# Nanobody design against ribonuclease VapC from Cyanophyceae

Target, ribonuclease VapC: MILIDSDILIDVLRNQQIAVERLLALSESETLAVGVVTQMELIVGCQNMSELRRVERLLSGFEIQDLTIDISRRAVDLLRTYRLSHGLLMADALIAATALVNQISFLTRNQRDYRFIDELELLPLL

Starting nanobody, numbered sequentially along the chain: QVQLVESGGGLVQAGGSLRLSCAASGFTDSFDNGAWYRQAPGKEREWVAAINYSGSSTKYADSVKGRFTISRDNAKNTVYLQMNSLKPEDTAVYYCYVYDGDNYWGQGTQVTVSA

Modelled complex:
Amino acid sequence: MILIDSDILIDVLRNQQIAVERLLALSESETLAVGVVTQMELIVGCQNMSELRRVERLLSGFEIQDLTIDISRRAVDLLRTYRLSHGLLMADALIAATALVNQISFLTRNQRDYRFIDELELLPLL
Amino acid sequence: QVQLVESGGGLVQAGGSLRLSCAASGFTDSFDNGAWYRQAPGKEREWVAAINYSGSSTKYADSVKGRFTISRDNAKNTVYLQMNSLKPEDTAVYYCYVYDGDNYWGQGTQVTVSA
């Protein structure tokens, strides 16, 4: 199972061929997942009902990973560890905590925002 | 200014080994992701292996699993490909690829595996 970040999904929504092909290739061997924070980010970015329906259609192929008590506590711990040293942001902490608690790998274009988090299985972007 | 320089290619007999190196310069605190691609004559460029920033996650094409190993040294800004048990079908130009917000490609190094 692979947790997919919003930046990759935005590229897919913009019909960027590389992003579409990347997700299709991964889906052949892995279940694709989206954290609820990423789902909220995509919804907030919609300007009309047509865009919202398109986002919901895209996400229908993904397993939504909800926030849990353990995920919220883990995100606080990540901020204690990495906020002052690396500038870790609240949304990124929640997304990383989702991957860590659920023991799933993470794919993003924003490698620099996550590459310092120990135990996070940050997949190389191909 | 970003530069990728591959080295370590050459002629080797089937069953032999080679180690490719890609020295990357122009990155702040090293680069995010490294990879190797290859292109055989008359074929499209194909992905071979990839590695994340820390080296904790590696991926391989099925055709090379168990024979090739990707690694990196962030202090040297270098990515490596150890190629063992080489076969004539591994003959190709091998390209270093680096991701660090953008895509960067080396010029390639020839690997030739004789029967």

All structures and outcomes here are computed predictions, and none has been confirmed by experiment.

## 1. Thr28Asp

Swapping the binder's Thr28 for aspartate, in CDR1, increases predicted affinity. Both residues hydrogen-bond to target Arg112 through their backbone, while the neighbouring binder Asp29 gains a salt bridge to target Arg115. Extra negative charge plausibly suits a loop facing two arginines. This variant becomes the best design so far.

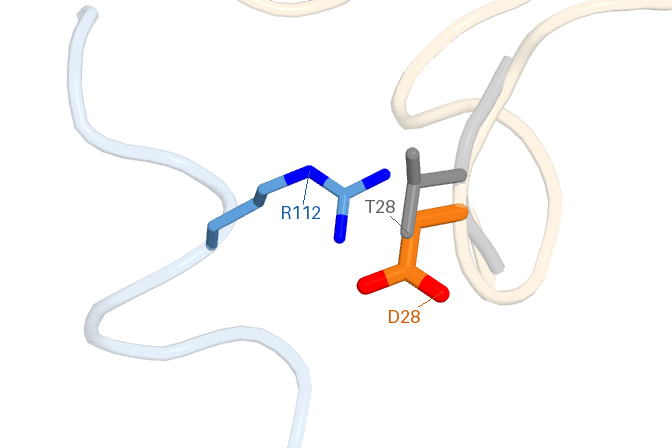
Thr28Asp beside target Arg112, with the old side chain gray, the new one orange and target residues blue. Each close-up shows one of several predicted models, with close polar atoms joined by dashes; the description keeps to bonds found in a majority of the models.

## 2. Asp29Gly

Asp29Gly, also in CDR1, ranks far lower than the best design so far. Aspartate holds target Arg115 with a backbone hydrogen bond and a salt bridge, whereas glycine makes no lasting contact. Removing the side chain removes the charge, and the added flexibility may explain why the backbone bond goes too.

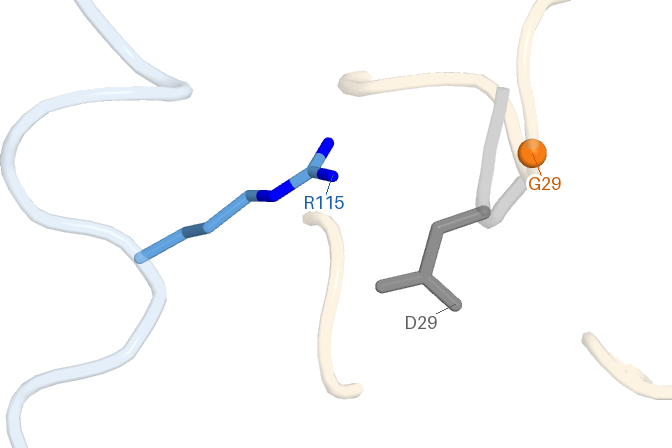
Asp29Gly with target Arg115.

## 3. Asp100Pro

In CDR3, Asp100Pro is predicted to be strongly deleterious. The aspartate forms a salt bridge with target Arg112; with proline, the nanobody cannot be placed reliably on the target. Proline has no charge and also restricts the backbone, so either property could contribute.

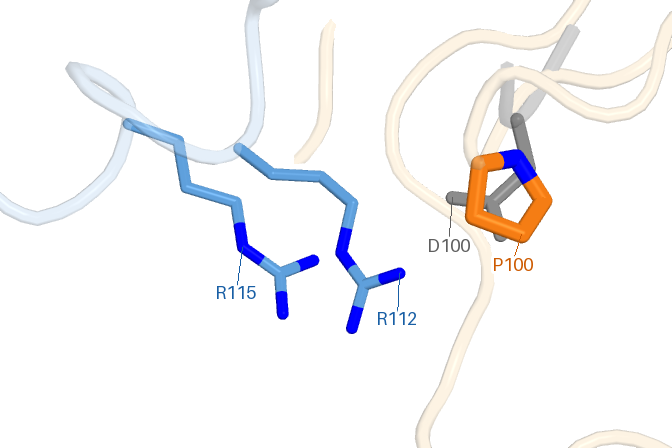
Asp100Pro with target Arg112 and Arg115.

## 4. Ser57Gly

Predicted affinity decreases sharply with Ser57Gly in CDR2. Serine only grazes target Leu122, Leu123 and Pro124, yet the glycine variant has no dependable binding pose. Such light contacts do not explain so large a loss, though glycine may loosen the loop.

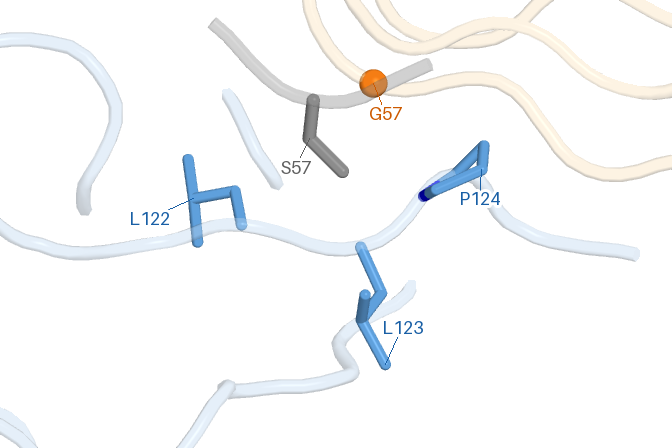
Ser57Gly with target Leu122, Leu123 and Pro124.

## 5. Asn33His

The CDR1 swap Asn33His ranks much lower. Asparagine hydrogen-bonds to target Gln111 and the backbone of target Leu125, and packs against the target's Gln111 and Pro124. With histidine, the arrangement of the complex becomes uncertain. Its ring is probably too bulky to reproduce the bonds of a small amide.

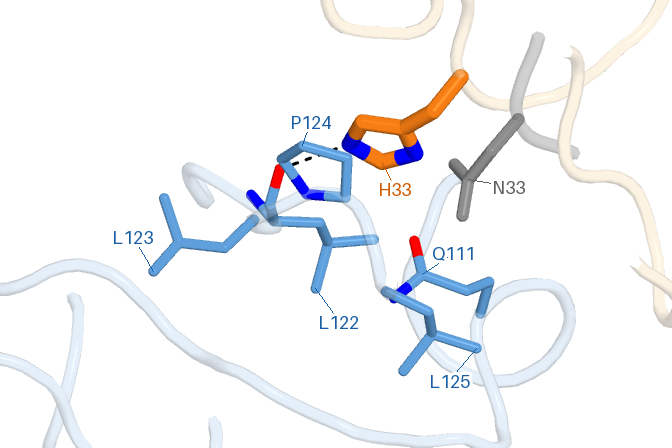
Asn33His with target Gln111 and Leu122 through Leu125.

## 6. Asn33Asp

At the same position, Asn33Asp decreases predicted affinity. Aspartate keeps both hydrogen bonds and the contact with target Pro124, but it no longer packs against target Gln111, and neither does binder Tyr99. Target Leu126 now rests against binder Tyr97 instead of the framework's Trp47.

Matching asparagine's shape appears to preserve the pose, but a charge may be less welcome here than a neutral amide. Asn33 stays.

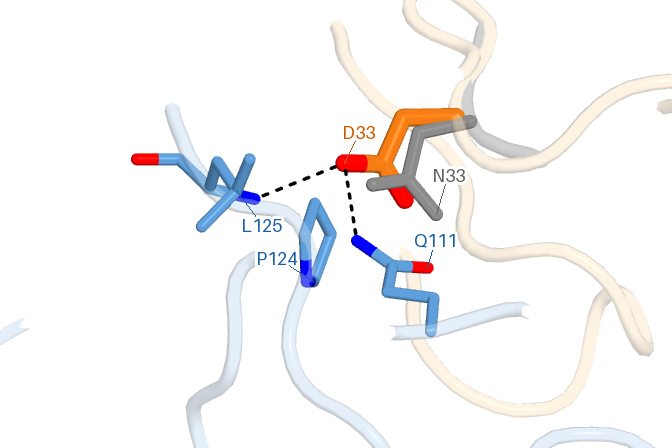
Asn33Asp with target Gln111, Pro124 and Leu125.

## 7. Tyr99Glu

Tyr99Glu, in CDR3, is predicted to be highly deleterious. Tyrosine hydrogen-bonds to the backbone of target Arg109 and lies against target Gln111 and Leu125. The glutamate variant finds no reliable pose. A carboxylate likely cannot replace the ring's broad packing surface, even with an arginine nearby.

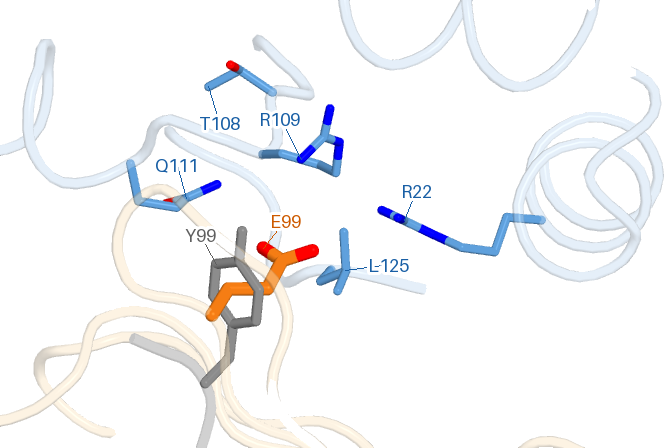
Tyr99Glu with target Arg22, Thr108, Arg109, Gln111 and Leu125.

## 8. Asp29Leu

Back in CDR1, Asp29Leu ranks far below the best design so far. Leucine cannot form aspartate's salt bridge to target Arg115, and the variant's placement is uncertain. Since glycine also fares badly, this position seems to favor a small, charged or polar side chain over either flexibility or hydrophobic bulk.

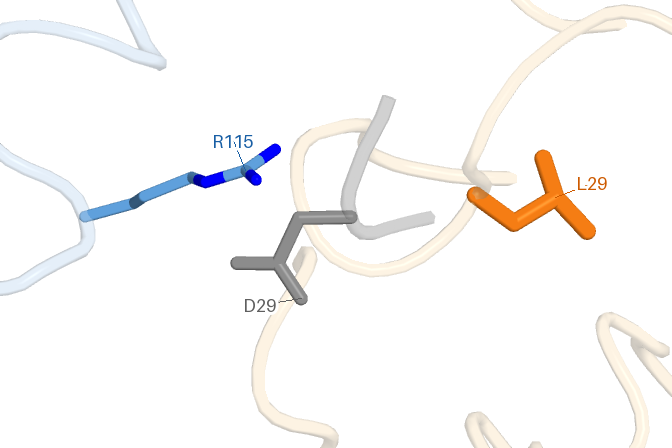
Asp29Leu with target Arg115, the variant laid onto the earlier design's pose.

## 9. Asp100Tyr

With Asp100Tyr in CDR3, predicted affinity decreases steeply. The carboxylate that pairs with target Arg112 is gone, and no trustworthy pose emerges. Tyrosine does not constrain the backbone as proline does, so their shared lack of negative charge is the simplest explanation for both results.

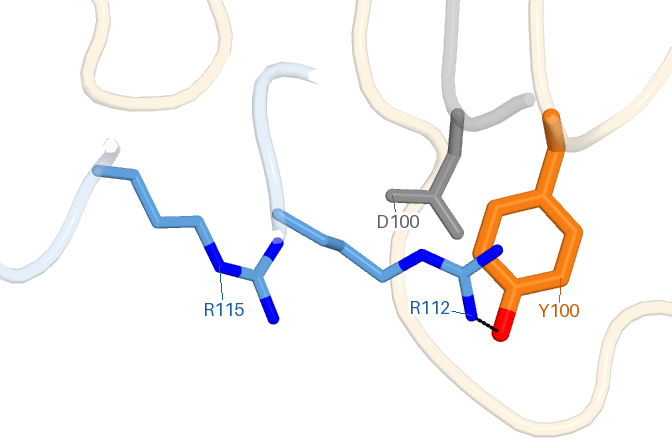
Asp100Tyr with target Arg112 and Arg115.

## 10. Ser57Tyr

Ser57Tyr, in CDR2, is predicted to be beneficial. Where serine only brushes the surface, tyrosine packs against target Glu121, Leu123 and Pro124. Elsewhere, binder Ser30 gains a backbone hydrogen bond to target Arg115, while binder Asn33 loses its packing against target Gln111.

The ring probably helps by covering a largely nonpolar patch that serine and glycine are too small to fill. The best design so far now carries Asp28 and Tyr57.

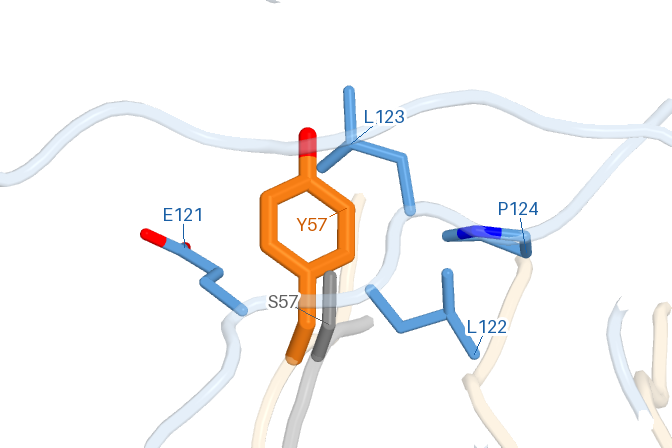
Ser57Tyr with target Glu121 through Pro124.

## 11. Asp32Glu

The CDR1 swap Asp32Glu causes a large decrease in predicted affinity. Aspartate packs against target Gln111 and forms a salt bridge with target Arg115. Glutamate carries the same charge, yet leaves the complex without a credible pose. Its extra methylene group may be more than the site can accommodate.

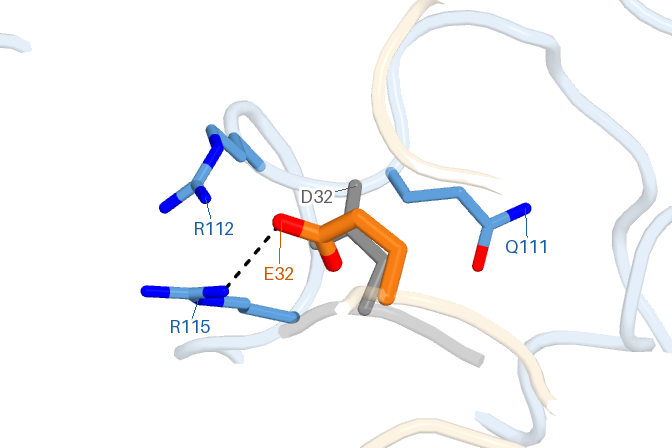
Asp32Glu with target Gln111, Arg112 and Arg115.

## 12. Tyr53Gln

In CDR2, Tyr53Gln ranks far lower. Glutamine still packs against target Arg115, as tyrosine does, but CDR1's contacts change. Binder Asp28 and Asp29 lose their backbone hydrogen bonds to target Arg112 and Arg115, respectively, although Asp29 gains a salt bridge to Arg112.

An aromatic face is a good partner for arginine's flat, charged tip. Tyrosine may therefore hold the target's Arg115 where CDR1 can bond to it.

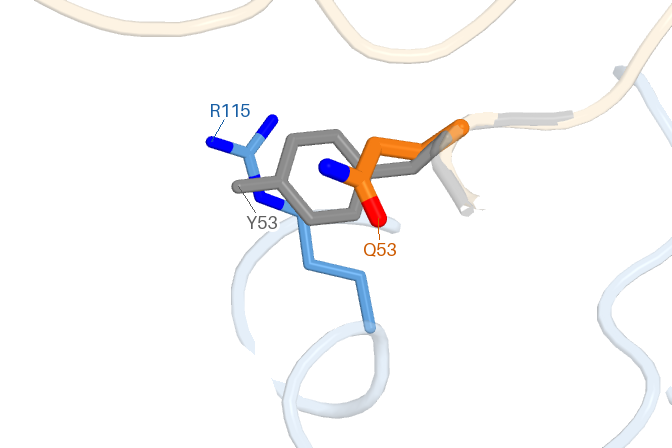
Tyr53Gln with target Arg115.

## 13. Asn52Phe

Predicted affinity decreases greatly with Asn52Phe, next door in CDR2. Asparagine hydrogen-bonds to the backbone of target Leu122, and the phenylalanine variant cannot be docked with confidence. The ring has no polar group to make that bond and may also crowd the target's chain.

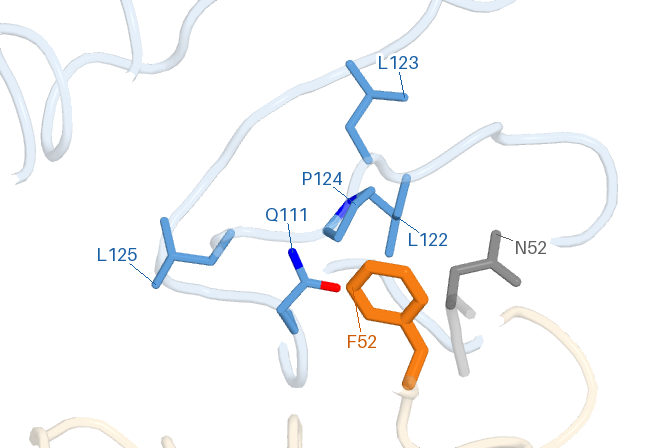
Asn52Phe with target Gln111 and Leu122 through Leu125.

## 14. Asn52Gln

Asn52Gln is predicted to be severely deleterious. Glutamine retains the amide that could bond to the backbone of target Leu122, but the pose is again unresolved. Both replacements are larger than asparagine, which suggests that reach matters here as well as hydrogen-bonding ability.

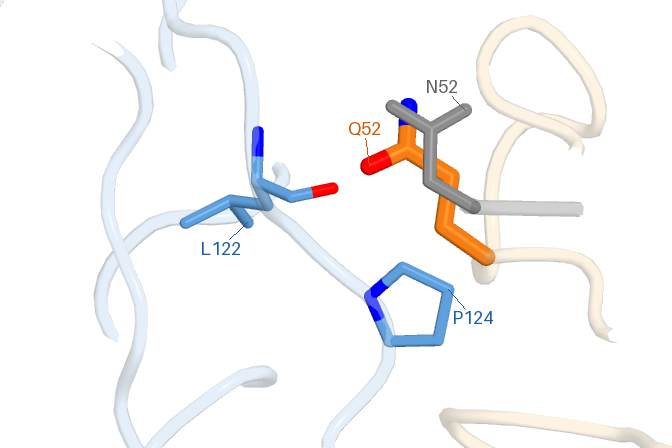
Asn52Gln with target Leu122 and Pro124.

## 15. Asp32Ser

Asp32Ser, in CDR1, ranks higher than the best design so far and is kept. Serine still packs against target Gln111 and replaces the salt bridge to target Arg115 with a hydrogen bond. Binder Asn33 regains its packing against target Gln111, and binder Asp100 now also packs against target Arg112.

Taken with the glutamate result, this suggests that small size matters more than charge at position 32, perhaps because it lets nearby residues settle closer.

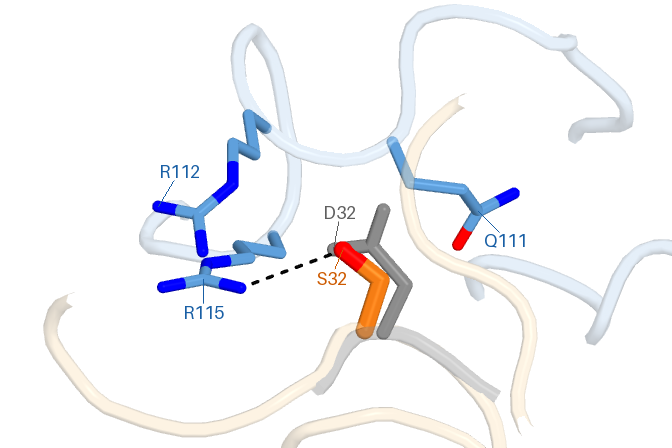
Asp32Ser with target Gln111, Arg112 and Arg115.

## The final design

The best design overall combines Thr28Asp, Ser57Tyr and Asp32Ser. It ranks far higher than the starting nanobody, and its interface is predicted with confidence.

Final sequence: QVQLVESGGGLVQAGGSLRLSCAASGFDDSFSNGAWYRQAPGKEREWVAAINYSGSYTKYADSVKGRFTISRDNAKNTVYLQMNSLKPEDTAVYYCYVYDGDNYWGQGTQVTVSA

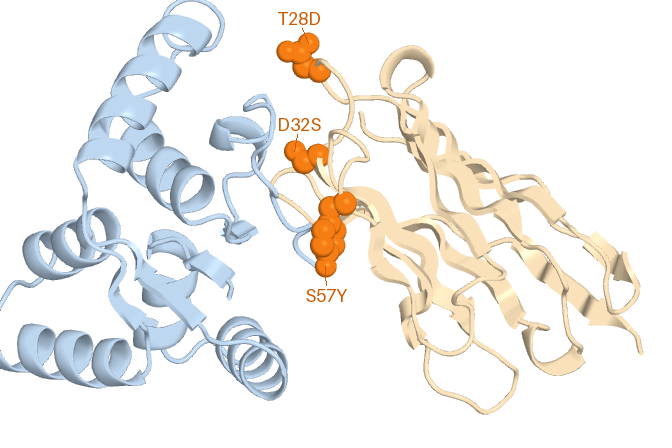
The whole final complex, with the target pale blue, the binder pale orange and side chains that differ from the start as orange spheres.

## What this target wants from a binder

The predictions favor a binder that engages two features. The first is the target's polar, positively charged patch of Gln111, Arg112 and Arg115. In the final design, the backbone of binder residues 28 to 30 hydrogen-bonds to these arginines, and binder Asp100 forms salt bridges with both. Aspartate is favored at binder positions 28, 29 and 100, although only the last shows salt bridges in the final complex. Position 32 does best with a small polar residue, serine, and position 53 with an aromatic ring against target Arg115.

The second feature is the target's largely nonpolar tail, Glu121 to Leu126. The binder's Asn33 and Asn52 hydrogen-bond to its backbone, and the predictions favor a short, neutral amide at both. Binder Tyr57 covers its side chains, while binder Tyr99 spans target Arg109, Gln111 and Leu125. The binder's Trp47 and Ala50 also pack against the tail, but alternatives there are untested.

The predictions disfavor larger side chains at binder positions 32, 33 and 52, loss of the aspartate at 29 or 100, glycine at 57, and flexible polar residues in place of the tyrosines at 53 and 99. Negative charge is favored only selectively, ranking lower than the best neutral choice at 32, 33 and 99.